# Mutating a minibinder against a macro domain-containing protein

The target is a macro domain-containing protein, possibly a single domain of it, and the binder is a 66-residue minibinder.

Target sequence: MIKIIDGDLLTSNTDIIAHQVNCKGAFNSGVAKAIRDYDVQVYKDYHSFCSINTPEQLLGSVRYFQSNIDARIYANLFAQKSYGYDGKQYTDINALRKCFENLKSYAVLENMSIAMPYKIGCVRGGANWEEVHQMIENIFYDCNVELWRLDKG

Starting design: RKPVYFTAYQISFIDQSGRDQEGLAVRETKEGKAVVKFMDKETGKRKEENIPMSNIKDDFTFVKEN

Here is the predicted structure of the unmutated complex.
């Protein structure tokens, strides 16, 4: 079951919180900054990890890190090499699909629920939400997934 | 109690019984095999097997850990 929920992703009660990350070691999106502010160890692990690995090694993989604060697992989905503020598409759609398949496999193996941002990969990453949403439906049809929309209305 | 942290790769592979499967490569053994966790397509049961890299259908390189 895939549900859209209005609110702050970090207030979810799921086992896994997933978000898209770049391979440059910068938590530069609003969601990523919120995660960094909440548990800086998630950021430090991700940053250190990016400093010793290449984008070729990282793209399509998922880095899982359990927070010492809430015991939830934070999944860093490596679906873009770099980032920018120029309106270009940075999301690698094939890498994002691999990340979602990875996340689905882990969630099924561990019997875990997932929360991720509504329009993941589509704001700063520039991907088309209709395409990404269909991909999420196709991959996660048999999983508990929450799409959190931080929206005033 | 140790926190969970690891990196995983989604792969297609031939399991130890010679059957096609999909799963997560989570680490490399000292012998150069992939530790793969998966749900067996036929039985639906969880399995963990050490898979020779030659039986993995995807190209990837394991990440470095500190």

Every structure here is predicted, and every effect on binding is computed from those models rather than measured.

In the starting design, the binder's first strand and the loop before it run alongside a target strand. Binder Val4, Phe6 and Ala8 pair backbone to backbone with target Gln66, Tyr64 and Val62. Binder Gln10, Leu24, Met39 and Arg46 lie against the target helix carrying Asn102, Ser105, Tyr106 and Leu109. The binder's C-terminal loop reaches target Ser48, Phe49, Asn53 and Gln57, and forms salt bridges with target Lys98 and Arg63.

Each mutant is made from the best design so far, called the parent, and compared with it. Mutations are always in the binder.

## 1. Lys37Arg

Lys37, on the binder's third strand, only grazes target Leu109. The predicted binding call for Lys37Arg is a gain. Arg37 forms a salt bridge with target Glu110, probably because its longer reach and broad guanidinium group meet the carboxylate more easily. This mutant becomes the parent.

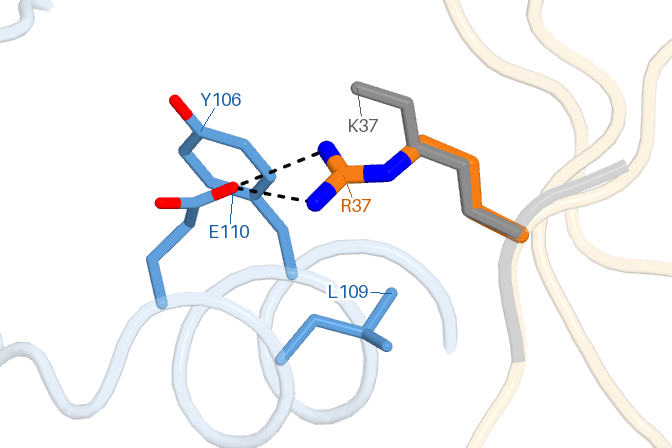
Lys37Arg beside target Tyr106, Leu109 and Glu110, with the old side chain gray, the new one orange and target residues blue. Dashes in these pictures mark polar contacts in a single prediction; the discussion ignores those that don't recur across predictions.

## 2. Phe6Ile + Ala8Phe

Both positions are on the first strand. Phe6 pairs with target Tyr64 and rests against it and Tyr106, while the Ala8 backbone hydrogen-bonds to target Val62 and Asn102. Introduced into the parent, the pair produces a large loss in predicted binding. The binder cannot be placed reliably, so there are no new contacts to read. A ring at position 8 may crowd the strand pairing, but this mutant does not separate the two mutations.

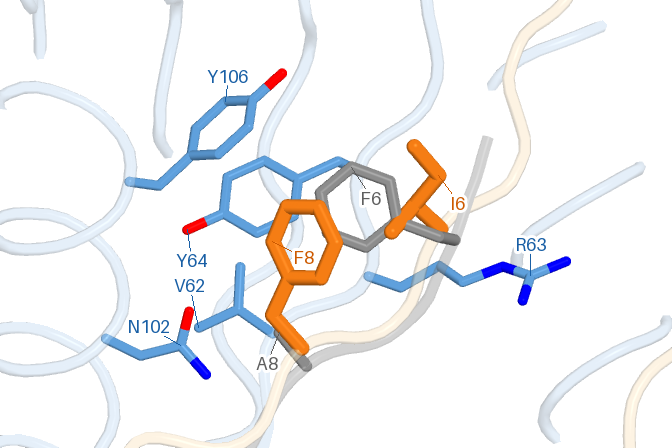
Phe6Ile + Ala8Phe with target Val62, Arg63, Tyr64, Asn102 and Tyr106.

## 3. Ala8Trp

Ala8, held through its backbone to target Val62 and Asn102, exchanges its methyl for an indole. Predicted affinity is far lower than the parent's. Trp8 keeps the bond to Asn102 and leans on target Tyr106, but no longer pairs with Val62. Binder Tyr9 lets go of target Gln57 and Ser61, and the Arg37 salt bridge breaks, although binder Tyr5 picks up target Asp45. The bulky ring seems to push this stretch of strand out of place.

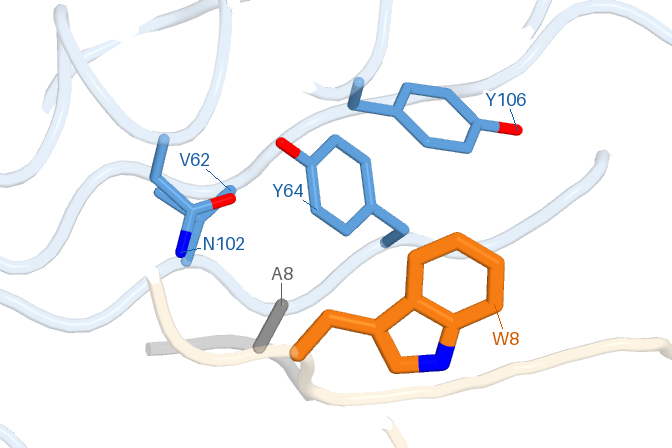
Ala8Trp with target Val62, Tyr64, Asn102 and Tyr106.

## 4. Pro3His

Pro3, in the N-terminal loop, lightly brushes target Gln66 and Asn68. The computed binding call for Pro3His is essentially no change. His3 is just as loosely engaged with the same residues, which suggests a peripheral position. Elsewhere, binder Asp58 loses its salt bridge to target Lys98 at no evident cost. The parent keeps Pro3.

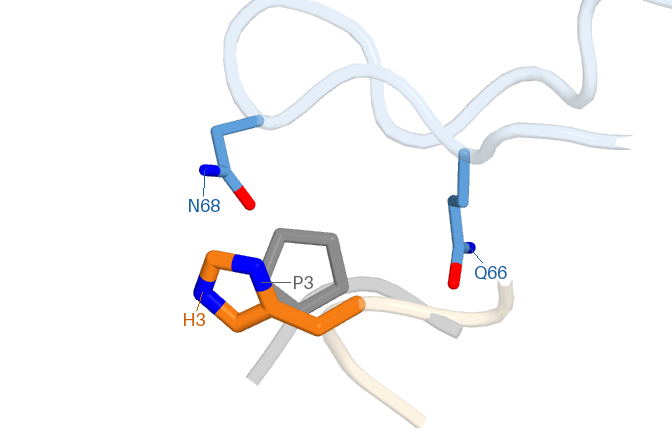
Pro3His with target Gln66 and Asn68.

## 5. Ala8Asn

A polar amide replaces the methyl of Ala8, beside its backbone bonds to target Val62 and Asn102. In the parent, Ala8Asn produces a large loss in modelled binding. No trustworthy arrangement of the complex emerges. Asparagine is much smaller than tryptophan, so even modest extra bulk may be too much here, and burying a polar group could add to the cost.

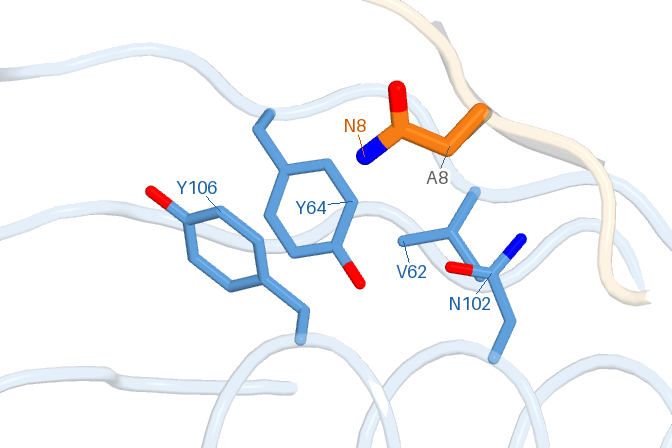
Ala8Asn with target Val62, Tyr64, Asn102 and Tyr106.

## 6. Ala8Glu + Phe62Ile

Ala8 bonds to target Val62 and Asn102, while Phe62, in the C-terminal loop, makes only slight contact with target Gln57 in this parent. The double mutant's expected affinity is far lower. Its position on the target is too uncertain to interpret. A charged side chain in the tight space at position 8 is a plausible cause, though Phe62Ile may also contribute.

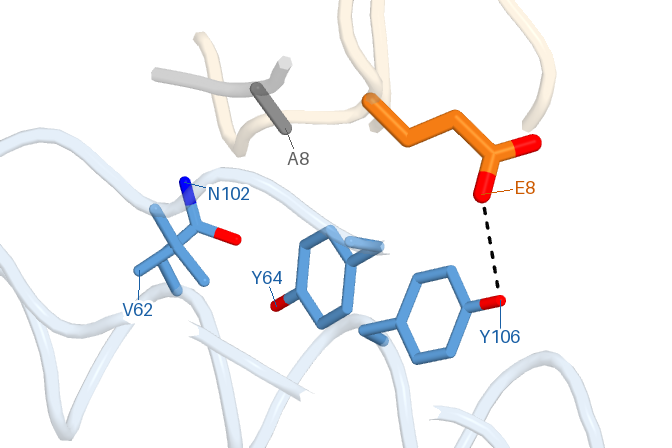
Ala8Glu with target Val62, Tyr64, Asn102 and Tyr106.

## 7. Tyr5Ile + Phe6Met

On the first strand, Tyr5 lies against target Phe65, and Phe6 contacts target Tyr64 and Tyr106. The predicted binding call for Tyr5Ile + Phe6Met is a gain. Ile5 still meets Phe65. Met6 keeps the backbone pairing and packing with Tyr64 but gives up Tyr106.

No added contact explains the improvement. Beta-branched isoleucine suits a strand, and flexible methionine may fit more easily than a rigid ring, but neither mutation can be credited alone. Both are carried forward, with Arg37, in the new parent.

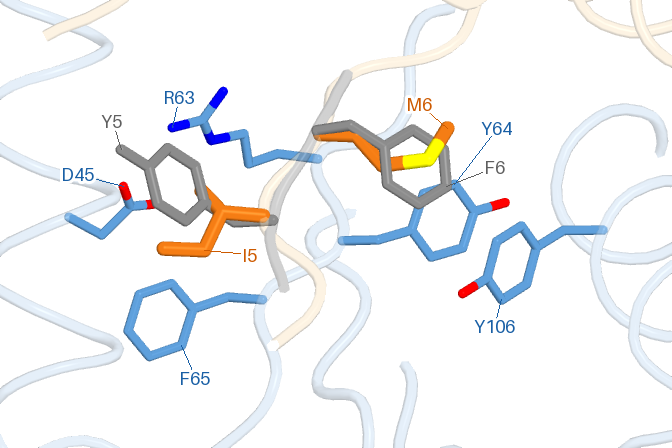
Tyr5Ile + Phe6Met with target Asp45, Arg63, Tyr64, Phe65 and Tyr106.

## 8. Glu65Trp

Glu65, near the binder's C-terminus, forms a salt bridge with target Arg63. Introduced into the parent, Glu65Trp produces no net change in predicted binding. Trp65 gives up the bridge and settles against target Ile52. A hydrophobic contact may offset the charged one, or neither may matter much at the chain end. Glu65 stays.

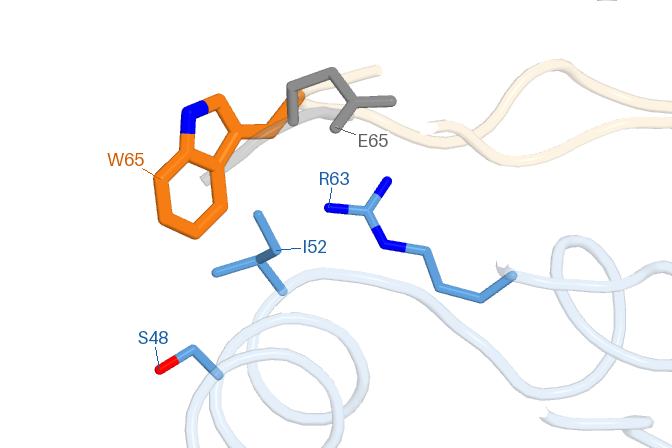
Glu65Trp with target Ser48, Ile52 and Arg63.

## 9. Phe38Ile

Phe38, on the third strand, just reaches target Leu109. Modelled affinity for Phe38Ile is lower than the parent's. Ile38 is equally marginal there, but binder Arg46 loses its hydrogen bond to the Leu109 backbone and instead meets target Glu110, forming a salt bridge. The effect looks indirect: the phenyl ring may support the sheet that positions Arg46.

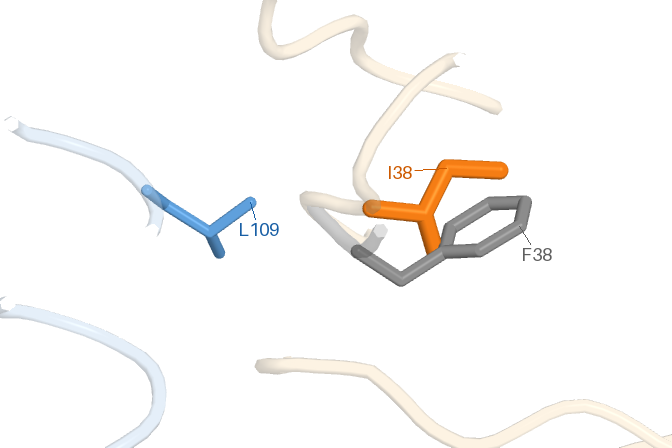
Phe38Ile with target Leu109.

## 10. Pro3Gln + Ile5Tyr

Loop residue Pro3 skims target Gln66, and Ile5 on the first strand sits against target Phe65. The computed binding call for the pair is a large loss. Gln3 still hardly engages Gln66, while Tyr5 now lies on target Arg63 instead of Phe65. Binder Val4 loses a backbone hydrogen bond to Gln66 and its packing with target Ile73.

The start of the strand appears to loosen. Tyrosine reaches Phe65 in the starting design, so its behavior here may depend on Met6 or on losing the rigid proline.

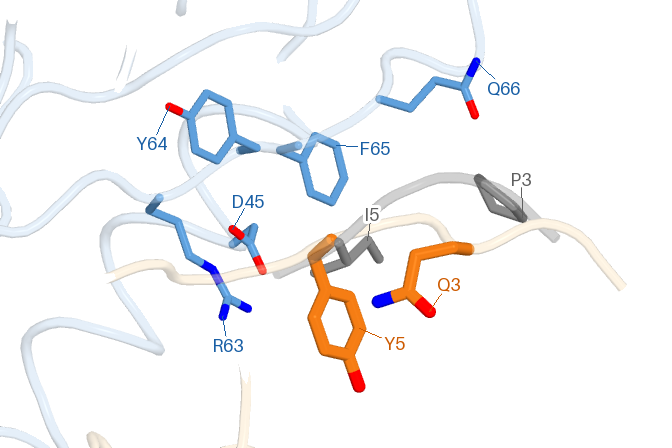
Pro3Gln + Ile5Tyr with target Asp45, Arg63, Tyr64, Phe65 and Gln66.

## 11. Arg46Lys

Arg46, on the fourth strand, lies along target Leu109 and hydrogen-bonds to its backbone. Placed in the parent, Arg46Lys leaves predicted binding about the same. Lys46 preserves both interactions, presumably because it also offers an aliphatic stem ending in a hydrogen-bond donor. The parent retains arginine.

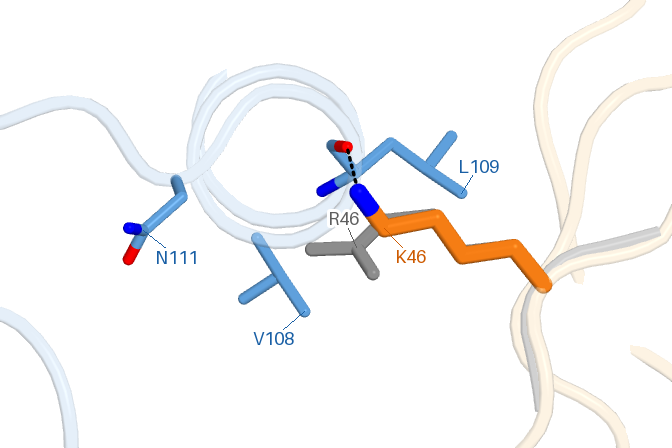
Arg46Lys with target Val108, Leu109 and Asn111.

## 12. Asn66Arg

Asn66, the binder's C-terminal residue, rests on target Ser48 in this parent. Expected affinity for Asn66Arg is similar. Arg66 leaves Ser48 and makes only glancing contact with target Ile52, so the terminal side chain probably contributes little. The mutation is not kept.

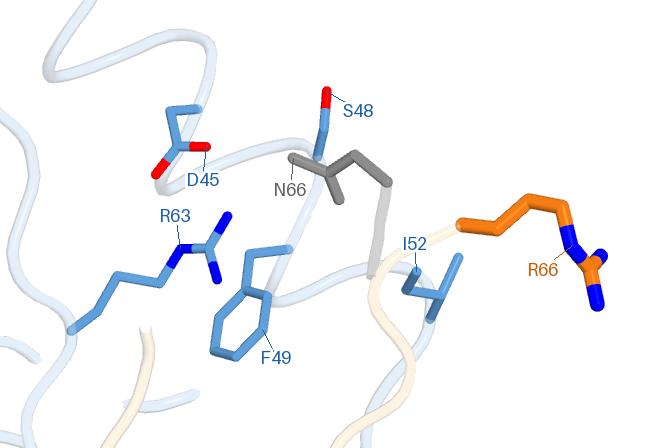
Asn66Arg with target Asp45, Ser48, Phe49, Ile52 and Arg63.

## 13. Phe62Asn

In the current parent, loop residue Phe62 hydrogen-bonds through its backbone to target Gln57. The predicted binding call for Phe62Asn is a large loss. Asn62 makes the same bond, so the interface contacts do not explain the result. One possibility is that the ring anchors the C-terminal loop to the binder's own body, which a small polar side chain would do poorly.

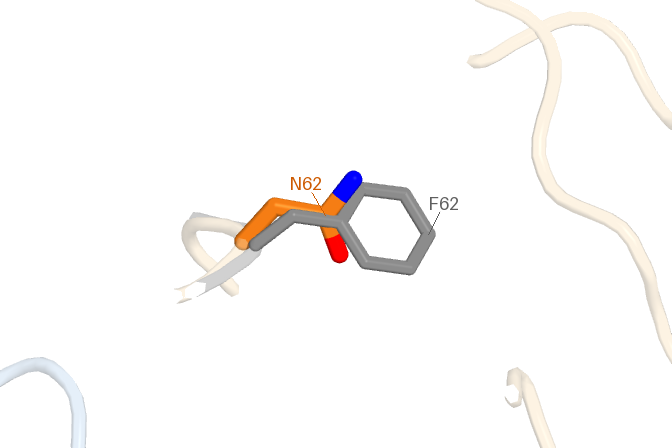
Phe62Asn, with no target residue near enough to be drawn.

## 14. Arg46Phe

An aromatic ring replaces Arg46, which contacts target Leu109 and donates a hydrogen bond to its backbone. Introduced into the parent, Arg46Phe produces a loss in computed binding. Phe46 still touches Leu109 but cannot make the bond. Since lysine keeps the bond and is tolerated, the donor seems to matter. The same bond also disappears in Phe38Ile.

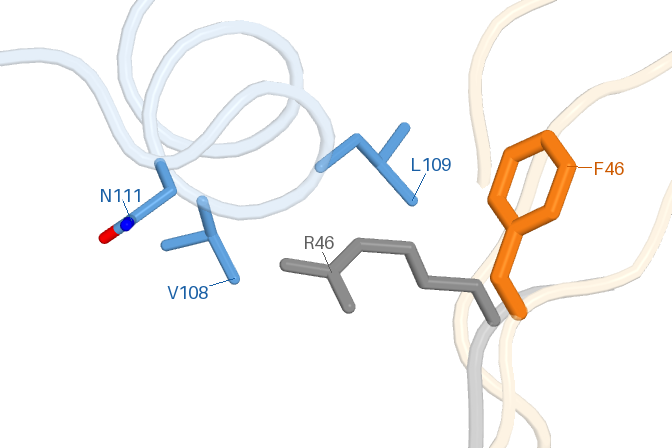
Arg46Phe with target Val108, Leu109 and Asn111.

## 15. Leu24Lys

Leu24, on the second strand, nestles among target Asn102, Ser105, Tyr106 and Leu109. Predicted affinity for Leu24Lys is far lower than the parent's. The model gives no dependable placement of the binder. Leucine covers this face of the helix, and lysine would probably bury a charge there with no acidic partner.

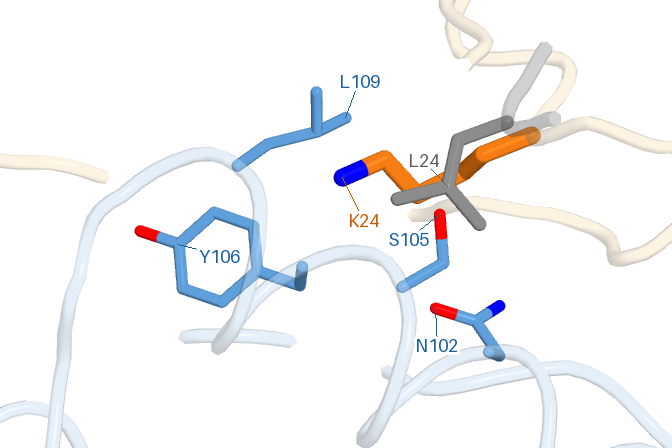
Leu24Lys with target Asn102, Ser105, Tyr106 and Leu109.

## 16. Ala8Phe

Phenylalanine now enters alone at Ala8, whose backbone bonds to target Val62 and Asn102. The modelled binding call is a large loss. Phe8 keeps both bonds and adds contact with target Tyr64 and Tyr106. However, binder Met6 loses its packing against Tyr64, and binder Phe62 its bond to target Gln57. The ring seems to make room for itself at the expense of the surrounding fit.

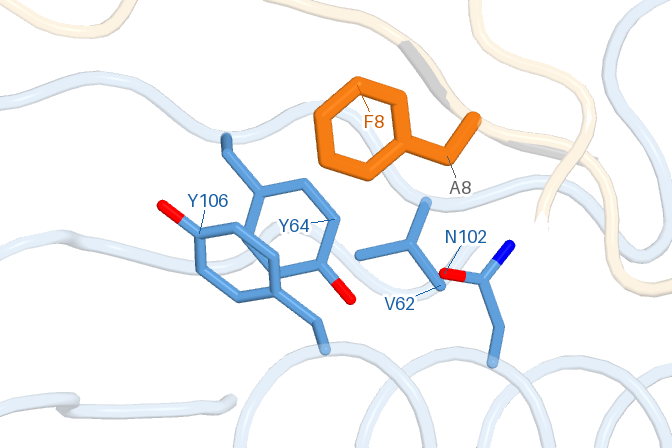
Ala8Phe with target Val62, Tyr64, Asn102 and Tyr106.

## 17. Arg37Leu

Arg37, on the third strand, holds the salt bridge to target Glu110. In the parent, Arg37Leu produces no net change in predicted binding. Leu37 only brushes target Leu109, but binder Arg46 now bridges to Glu110. This suggests that pairing Glu110 with a positive charge matters more than which residue supplies it. Arg37 stays.

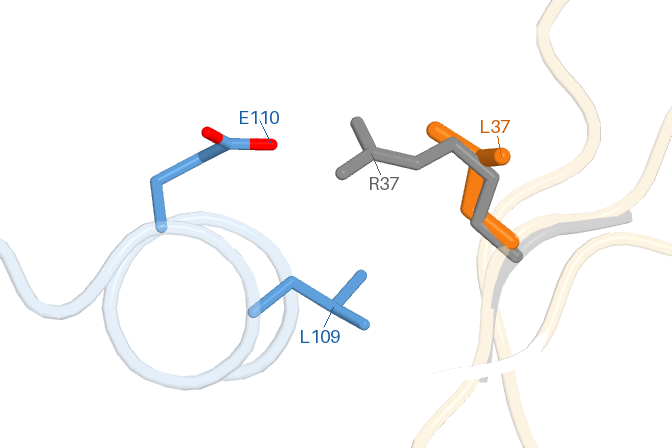
Arg37Leu with target Leu109 and Glu110.

## The best design and what the target wants

The best design is mutant 7, carrying Tyr5Ile + Phe6Met + Lys37Arg. Its predicted binding is far better than the starting design's, and its interface is modelled with confidence.

Final design: RKPVIMTAYQISFIDQSGRDQEGLAVRETKEGKAVVRFMDKETGKRKEENIPMSNIKDDFTFVKEN

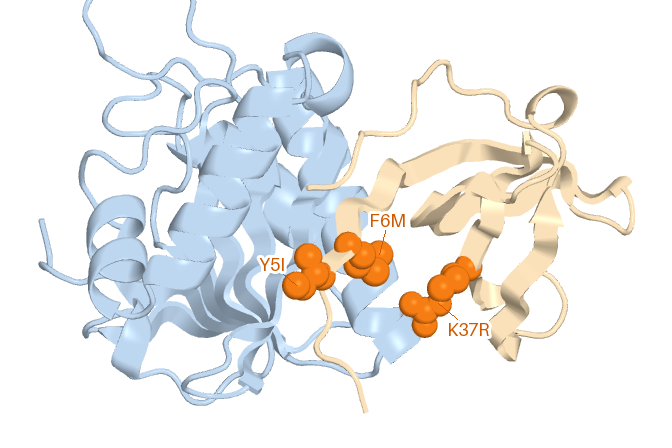
The whole final complex, target pale blue and binder pale orange, with the side chains from Tyr5Ile + Phe6Met + Lys37Arg as orange spheres.

The predictions favor a binder whose positions 4, 6 and 8 pair with the backbone of target Gln66, Tyr64 and Val62. Binder Ile5 and Met6, favored as a pair, supply hydrophobic contact with target Phe65 and Tyr64. Position 8 is best kept as alanine: every larger residue tried, whether aromatic, polar or charged, comes with a large predicted loss, though glutamate is seen only in a double mutant.

Against the target helix, the models favor hydrophobic leucine at binder position 24, a long donor such as arginine or lysine at 46 for the backbone of target Leu109, and a positive charge within reach of target Glu110, supplied here by binder Arg37. They argue against lysine at 24 and phenylalanine at 46.

Binder Phe38 and Phe62 are worth keeping although their rings show little contact with the target, and Pro3Gln + Ile5Tyr is a combination to avoid. The single mutations tried at binder positions 3, 65 and 66 leave predicted binding about the same, making these the likeliest places to tolerate variation.